User: My target is a Mycobacterium protein, the mycothiol-dependent maleylpyruvate isomerase metal-binding domain-containing protein.

Target sequence: MADIWTTIAAERGALADDLATLPADRWETPSLCAGWGVRDVVAHLCATASLNPARFFLGMAAAGFSFDRFTNGQLAKHLGPDPAATLDEFRGLQHATSAPPGPKVSWLGEIVLHGADIRQPLGIPHTYSPGALRQTIDF

Starting nanobody: QVQLVESGGALVQPGGSLRLSCAASGFTFSDYRNRWYRQAPGKEREWVAGMSPDGDFTSYEDSVKGRFTISRDDARNTVYLQMNSLKPEDTAVYYCNVIGDELYWGQGTQVTVSS

Co-folded model of the target and the binder:
């Protein structure tokens, strides 16, 4: 059985490959996350993969312990100068095993659910590995 | 009805400045992420700048960073783009947008930078 981080990396890679041919103007397509376009969801995934418990707590303190303000700052930090840069950062984080505090399965749920939040509005089909589905369902 | 109206586009000389405005009705800018885009003739529309709903975080495309500033006046429900040190390459139609339940665009305002 693949461990959770191997499954997460595979799902990140698959999402990055699906987005590699997306025209630049399609990156603002509304996602299933209210108020966020496709680019915003990818930037959020970059933020999650770039955090660890120390960075999470320091960032929350800097945001005055407002989760909304923390999220807005993290999103802005990871958007980059254009959609190609956003995707490039996401690819660079494919194998990262850093995350905010929480069970490892939470970050599998993150890529599975946000992958769907992106793919569904774009009309991109995707077949999830049995391990990804099982571990997300168990969570 | 959601409506976005850009204004302030003009012809300016290289090195000049302009301030674009985007006035909204039918929604409140502070509930959504705010964005400026531009489209030069024969090119795809490209992202220029963005602002978080709380107004505290901004992002810029590399070629405009340090020259352009996005800002917002919540009392007037208006987003601005201050453009300094303008270059001929900045010539484009400028649009604001918001992602709500759908993607909303304004009709755009023309900026021309020419000597």
């Amino acid at each position: 059985m693949a461990d959770i981080w191997t499954t997460i990396a595979a799902e990140r890679g698959a999402l990055a490959d699906d987005l590699a041919t997306l025209p630049a103007d399609r990156w603002e397509t509304p996602s299933l996350c209210a108020g966020w376009g496709v680019r915003d969801v990818v930037a959020h995934l970059c933020a999650t993969a770039s955090l660890n418990p120390a960075r999470f707590f320091l960032g929350m303190a800097a945001a005055g312990f407002s989760f909304d303000r923390f999220t807005n700052g993290q999103l802005a930090k990871h958007l980059g100068p254009d959609p190609a840069a956003t995707l490039d950062e996401f690819r660079g984080l494919q194998h990262a095993t850093s995350a905010p505090p929480g069970p490892k399965v939470s970050w599998l749920g993150e890529i599975v659910l946000h992958g769907a939040d992106i793919r569904q509005p774009l009309g991109i089909p995707h077949t999830y590995s049995p391990g990804a589905l099982r571990q997300t369902i168990d969570f | 009805q959601v409506q976005l109206v850009e204004s302030g586009g003009a012809l300016v000389q290289p090195g000049g400045s302009l301030r674009l405005s985007c006035a909204a009705s039918g929604f409140t800018f502070s509930d959504y992420r705010n964005r400026w885009y531009r489209q030069a003739p024969g090119k795809e529309r490209e992202w220029v700048a963005g602002m978080s709903p709380d107004g505290d975080f901004t992002s810029y495309e590399d070629s405009v960073k340090g020259r352009f500033t996005i800002s917002r006046d919540d009392a007037r429900n208006t987003v601005y783009l201050q453009m300094n040190s303008l270059k001929p390459e900045d010539t484009a139609v400028y649009y604001c947008n918001v992602i709500g339940d759908e993607l909303y665009w304004g009709q755009g305002t023309q900026v021309t930078v020419s000597s």

How does this design sit on the target?

Advisor: The structures and the effects of every sequence change are computed, not measured. Numbering runs sequentially along each chain, without an antibody scheme.

The binder's CDR2 lies against a target helix carrying Arg69 and Asn72. In CDR1, binder Arg33 and Arg35 form salt bridges with target Asp40. In CDR3, binder Ile99 rests on target loop residues Pro30, Gly35 and Trp36, while binder Leu103 joins framework Tyr37 and Trp105 around target Glu28.

User: Does Asn34 to Met make the nanobody bind better?

Advisor: Yes, predicted binding goes up, and this becomes the running best. Neither side chain at this CDR1 position keeps a target contact, and binder Arg33 loses its salt bridge to target Asp40, so the contacts don't explain the gain.

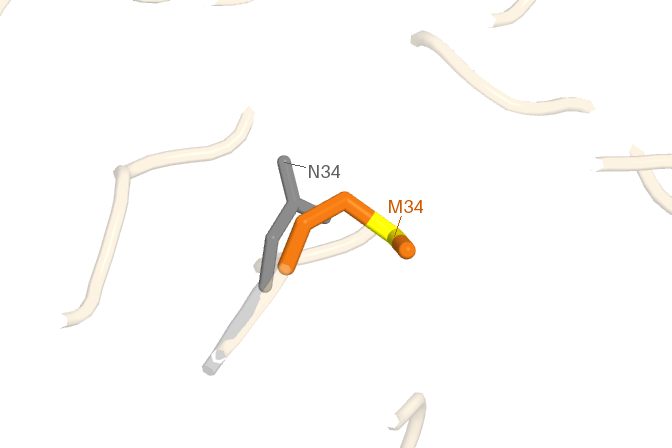
Asn34 to Met, with the old side chain gray and the new orange; target residues, otherwise blue, are too distant to appear. Each close-up shows one of several predicted models, with close polar atoms joined by dashes; the discussion ignores those that don't recur across predictions.

User: Would Pro53 to Leu, Asp54 to Thr, Asp56 to Trp and Leu103 to Gln together mature affinity?

Advisor: No, predicted affinity erodes sharply, and no reliable pose emerges. In the running best, binder Asp54 hydrogen-bonds to target Asn72 and binder Asp56 pairs with target Arg69. Removing both carboxylates may undermine CDR2, but this step isolates no replacement.

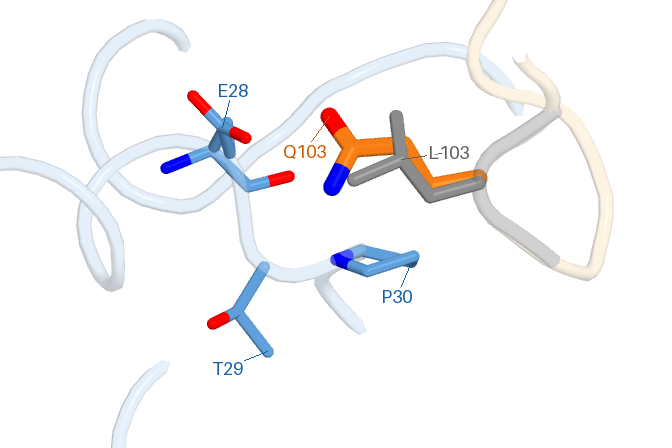
Leu103 to Gln, overlaid on the earlier pose beside target Glu28 and Pro30.

User: True or false: combining Arg33 to Asn, Asp56 to Glu, Thr58 to Ile and Glu102 to Asp changes binding very little.

Advisor: False; modelled binding deteriorates greatly, leaving the placement uncertain. A shorter binder residue 33 might miss target Leu75, and a longer acid at 56 might pair poorly with target Arg69. The other two positions only graze the target beforehand.

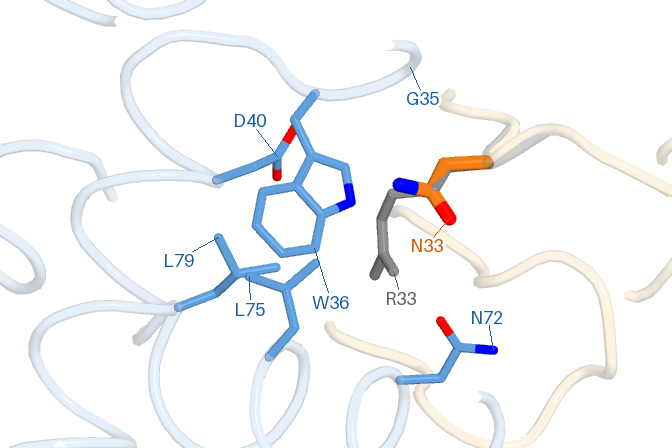
Arg33 to Asn, overlaid on the earlier pose near target Asp40 and Leu75.

User: Up, down or flat: how does Asp101 to Glu affect binding?

Advisor: Flat in the prediction, so the running best stays. This CDR3 aspartate has no lasting contact, and glutamate, with the same charge and one more carbon, merely brushes target Pro30.

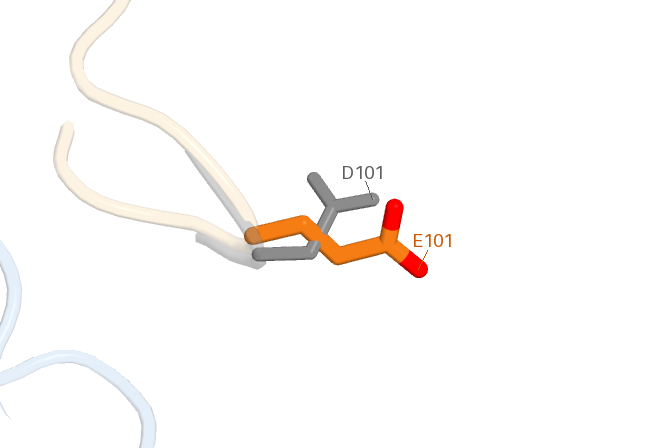
Asp101 to Glu, with no target residue near enough to draw.

User: Would ordering Arg33 to Trp give me a better binder?

Advisor: No, the prediction is an equivalent binder, so arginine stays. Arginine leans on target Leu75, whereas the broad indole also reaches target Asn72, Ala76 and Leu79, hydrogen-bonding to Asn72. Binder Asp54 loses its own hold on that asparagine, so the gain and loss may cancel.

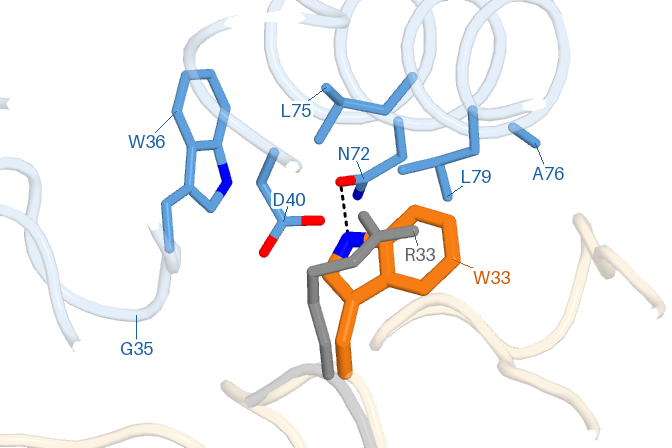
Arg33 to Trp beside target Asn72, Leu75, Ala76 and Leu79.

User: Does combining Arg33 to Lys, Pro53 to Asn, Phe57 to Leu and Leu103 to Met improve binding?

Advisor: No, it is predicted to bind far worse, with no dependable pose. Binder Phe57 normally covers target Arg69, Asn72 and Gly73, and leucine lacks its flat face. That could matter, as could any of the accompanying replacements.

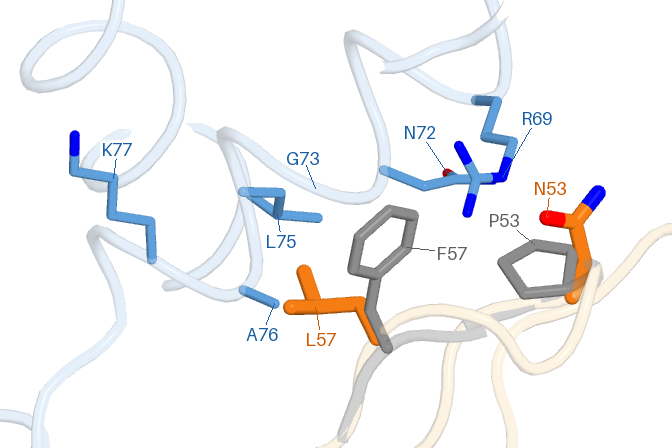
Phe57 to Leu and Pro53 to Asn, overlaid on the earlier pose by target Arg69, Asn72 and Gly73.

User: Is Phe57 to Ser an affinity-maturing change?

Advisor: No, computed affinity falls steeply. Serine only skims the helix that the ring covers, and binder Asp54 stops packing against target Asn72. Target Gly73 has no side chain, which probably leaves a surface suited to a broad ring.

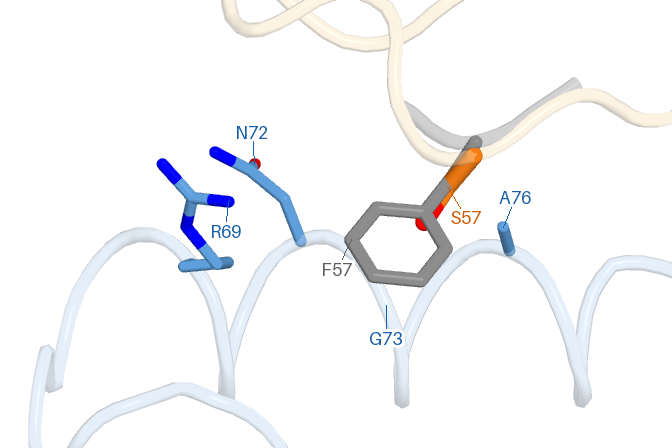
Phe57 to Ser facing target Arg69, Asn72, Gly73 and Ala76.

User: True or false: Tyr32 to Pro, Ser52 to Arg, Asp54 to Glu and Ser59 to Asp together hardly change binding.

Advisor: False; predicted binding deteriorates badly, and the complex cannot be placed reliably. Beforehand, binder Tyr32 meets target Gly35, and binder Ser52 and Asp54 meet target Asn72. Longer side chains may crowd that asparagine, and proline may distort CDR1, but these effects can't be separated.

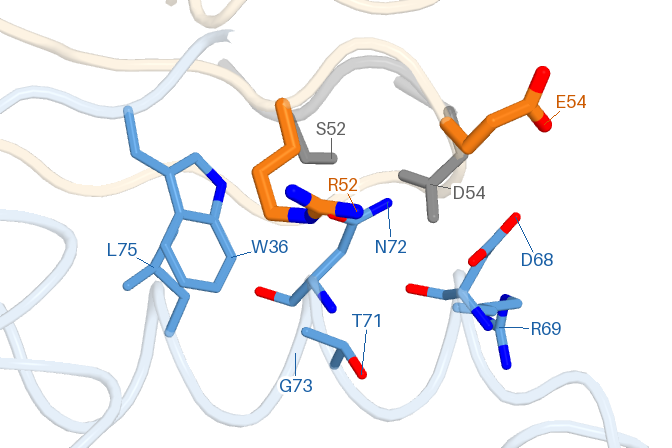
Ser52 to Arg and Asp54 to Glu, overlaid on the earlier pose around target Arg69 and Asn72.

User: Up, down or flat for Pro53 to Phe?

Advisor: Far down in the prediction, with no settled pose. Binder Pro53 hardly reaches target Asn72, so lost contact explains little. Its rigid ring may shape CDR2, or phenylalanine may be too bulky.

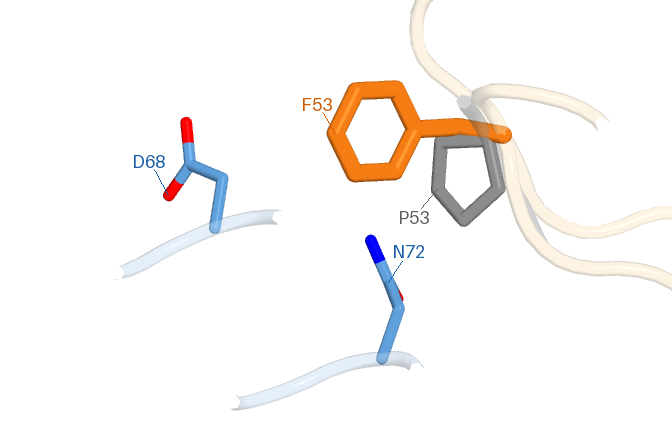
Pro53 to Phe near target Asp68 and Asn72.

User: Would ordering Pro53 to Val, Asp56 to Tyr, Ile99 to Ala and Leu103 to Met together get me a better binder?

Advisor: No, a much worse one is expected, with no trustworthy placement. Tyrosine lacks the charge that pairs with target Arg69, and alanine offers less surface to target Pro30, Gly35 and Trp36. The binder's proline goes too, so the cause is unresolved.

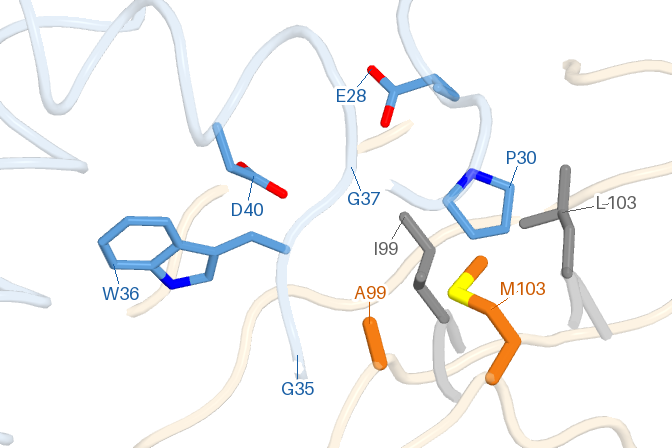
Ile99 to Ala and Leu103 to Met by target Glu28, Pro30, Gly35 and Trp36.

User: Does Ser52 to Ile make it bind better?

Advisor: No, modelled binding is far worse, and the pose becomes uncertain. This small CDR2 serine sits against target Asn72. A branched, nonpolar side chain probably fits poorly beside that polar amide.

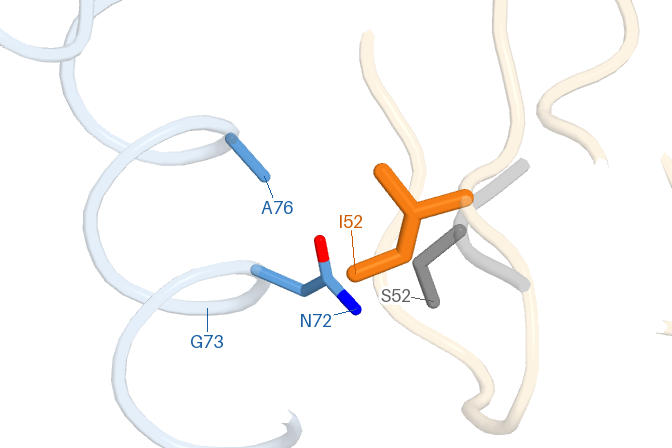
Ser52 to Ile beside target Asn72, Gly73 and Ala76.

User: Would Leu103 to Gln alone count as affinity maturation?

Advisor: No, it erodes predicted affinity. Glutamine keeps leucine's contacts with target Glu28 and Pro30 and adds a hydrogen bond to the Glu28 backbone. Binder Arg35 gains a salt bridge to that glutamate, while binder Trp105 loses its packing there. The new polar bonds apparently don't repay the loss of nonpolar surface.

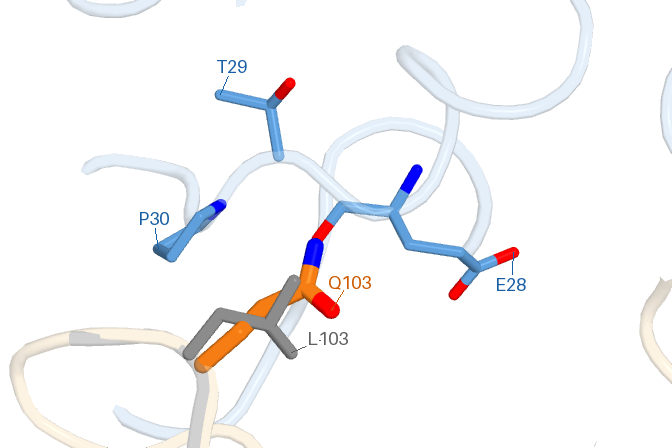
Leu103 to Gln against target Glu28, Thr29 and Pro30.

User: True or false: Asp31 to Ser, Thr58 to Ala, Asp101 to Glu and Leu103 to Val together change binding very little.

Advisor: False; predicted binding improves, and all four join Met34 in the running best. Valine retains the contacts with target Glu28 and Pro30, and binder Ile99 now also reaches target Glu28 and Gly37, although binder Arg33 leaves target Leu75. Binder Ser31 and Ala58 make no stable contact, and binder Glu101 just grazes target Pro30. The smaller valine may let CDR3 settle closer, but no replacement can be credited alone.

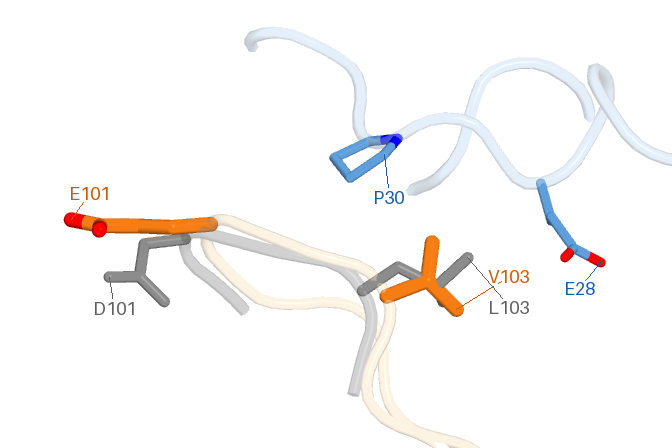
Leu103 to Val and Asp101 to Glu near target Glu28 and Pro30.

User: Up, down or flat for Gly100 to Trp?

Advisor: Down, by a large predicted margin. A faint contact with target Pro30 gives way to one with target Gly35, and binder Ile99 loses target Gly37. Glycine's small size or flexibility may help position its CDR3 neighbour.

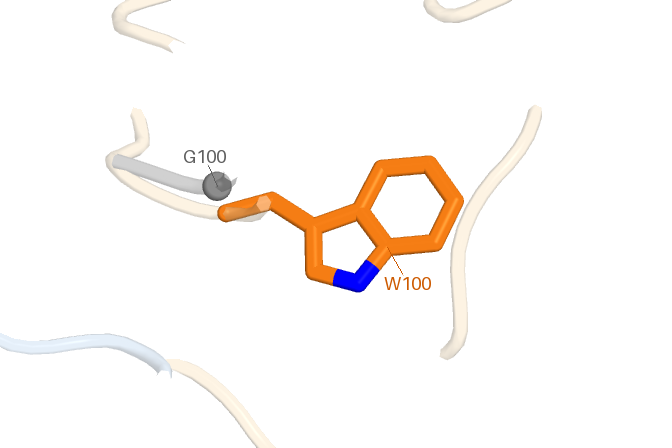
Gly100 to Trp, with no target residue within drawing range.

User: Would ordering Arg35 to Val, Ser52 to Thr, Phe57 to Tyr and Glu102 to Leu together improve on the running best?

Advisor: No, expect a far worse binder from the predictions, which find no convincing pose. Valine cannot form arginine's salt bridge with target Asp40, and the two CDR2 replacements add bulk near target Asn72. Either could contribute in this step.

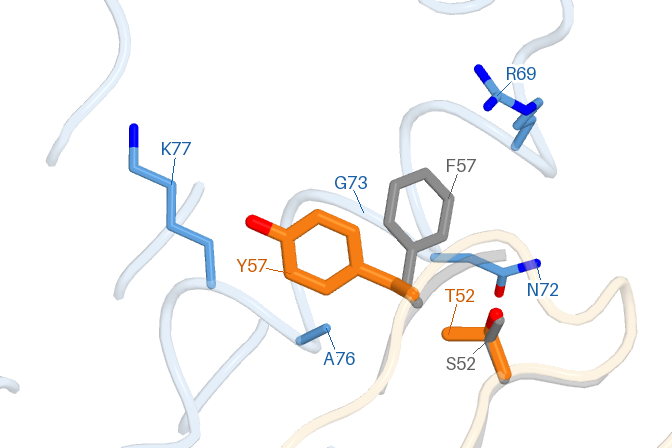
Phe57 to Tyr and Ser52 to Thr, overlaid on the earlier pose by target Arg69, Asn72 and Gly73.

User: Does Val103 to His strengthen binding?

Advisor: No, computed binding is much worse. Histidine still meets target Glu28 and Pro30 and hydrogen-bonds to the Glu28 backbone, but binder Ile99 loses target Glu28 and Gly37. As with glutamine, a polar side chain here seems to disturb neighbouring packing.

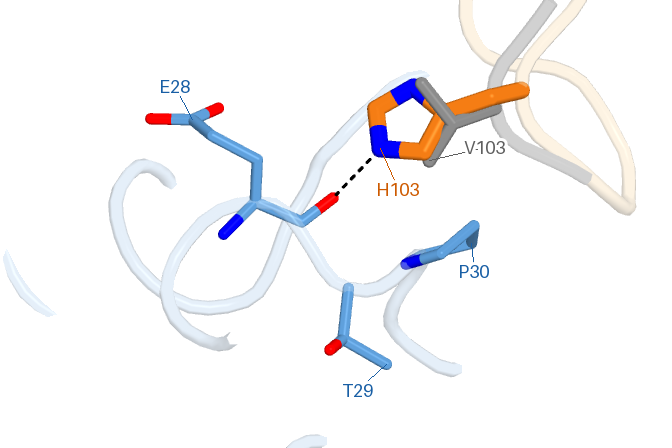
Val103 to His against target Glu28, Thr29 and Pro30.

User: Is Arg35 to His affinity-maturing?

Advisor: No, predicted affinity drops greatly, with no reliable placement. In the running best, this CDR1 arginine forms a salt bridge with target Asp40. Histidine is shorter and mostly uncharged at neutral pH, so it probably cannot sustain that pairing.

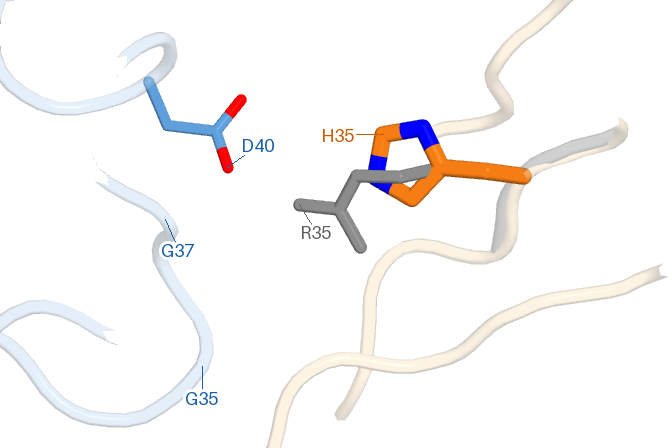
Arg35 to His, overlaid on the earlier pose near target Gly35, Gly37 and Asp40.

User: Which design is best overall?

Advisor: The one carrying Asp31 to Ser, Asn34 to Met, Thr58 to Ala, Asp101 to Glu and Leu103 to Val. It is predicted to bind far better than the start, through a confidently modelled interface in which binder Arg33 and Arg35 both pair with target Asp40.

Final sequence: QVQLVESGGALVQPGGSLRLSCAASGFTFSSYRMRWYRQAPGKEREWVAGMSPDGDFASYEDSVKGRFTISRDDARNTVYLQMNSLKPEDTAVYYCNVIGEEVYWGQGTQVTVSS

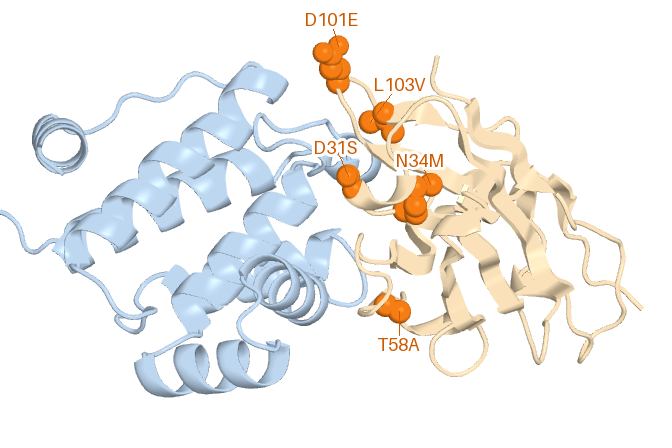
The final complex, with the target pale blue, the binder pale orange and side chains changed from the start as orange spheres.

User: What does this target want from a binder?

Advisor: The predictions favor a long, positive side chain at binder position 35, facing target Asp40. Along the target's Arg69 and Asn72 helix, they favor binder CDR2 with a small Ser52, Pro53 and an aromatic Phe57. Binder Asp54 and Asp56 supply polar partners there, though neither is tested alone. Around target Glu28 and Pro30, they favor nonpolar binder Ile99 and Val103, with Gly100 retained. They also favor binder Met34, although its benefit is unexplained.

They argue against bulk at binder positions 52, 53 and 100, and against polar side chains at 103, where a new hydrogen bond comes with a loss of neighbouring packing.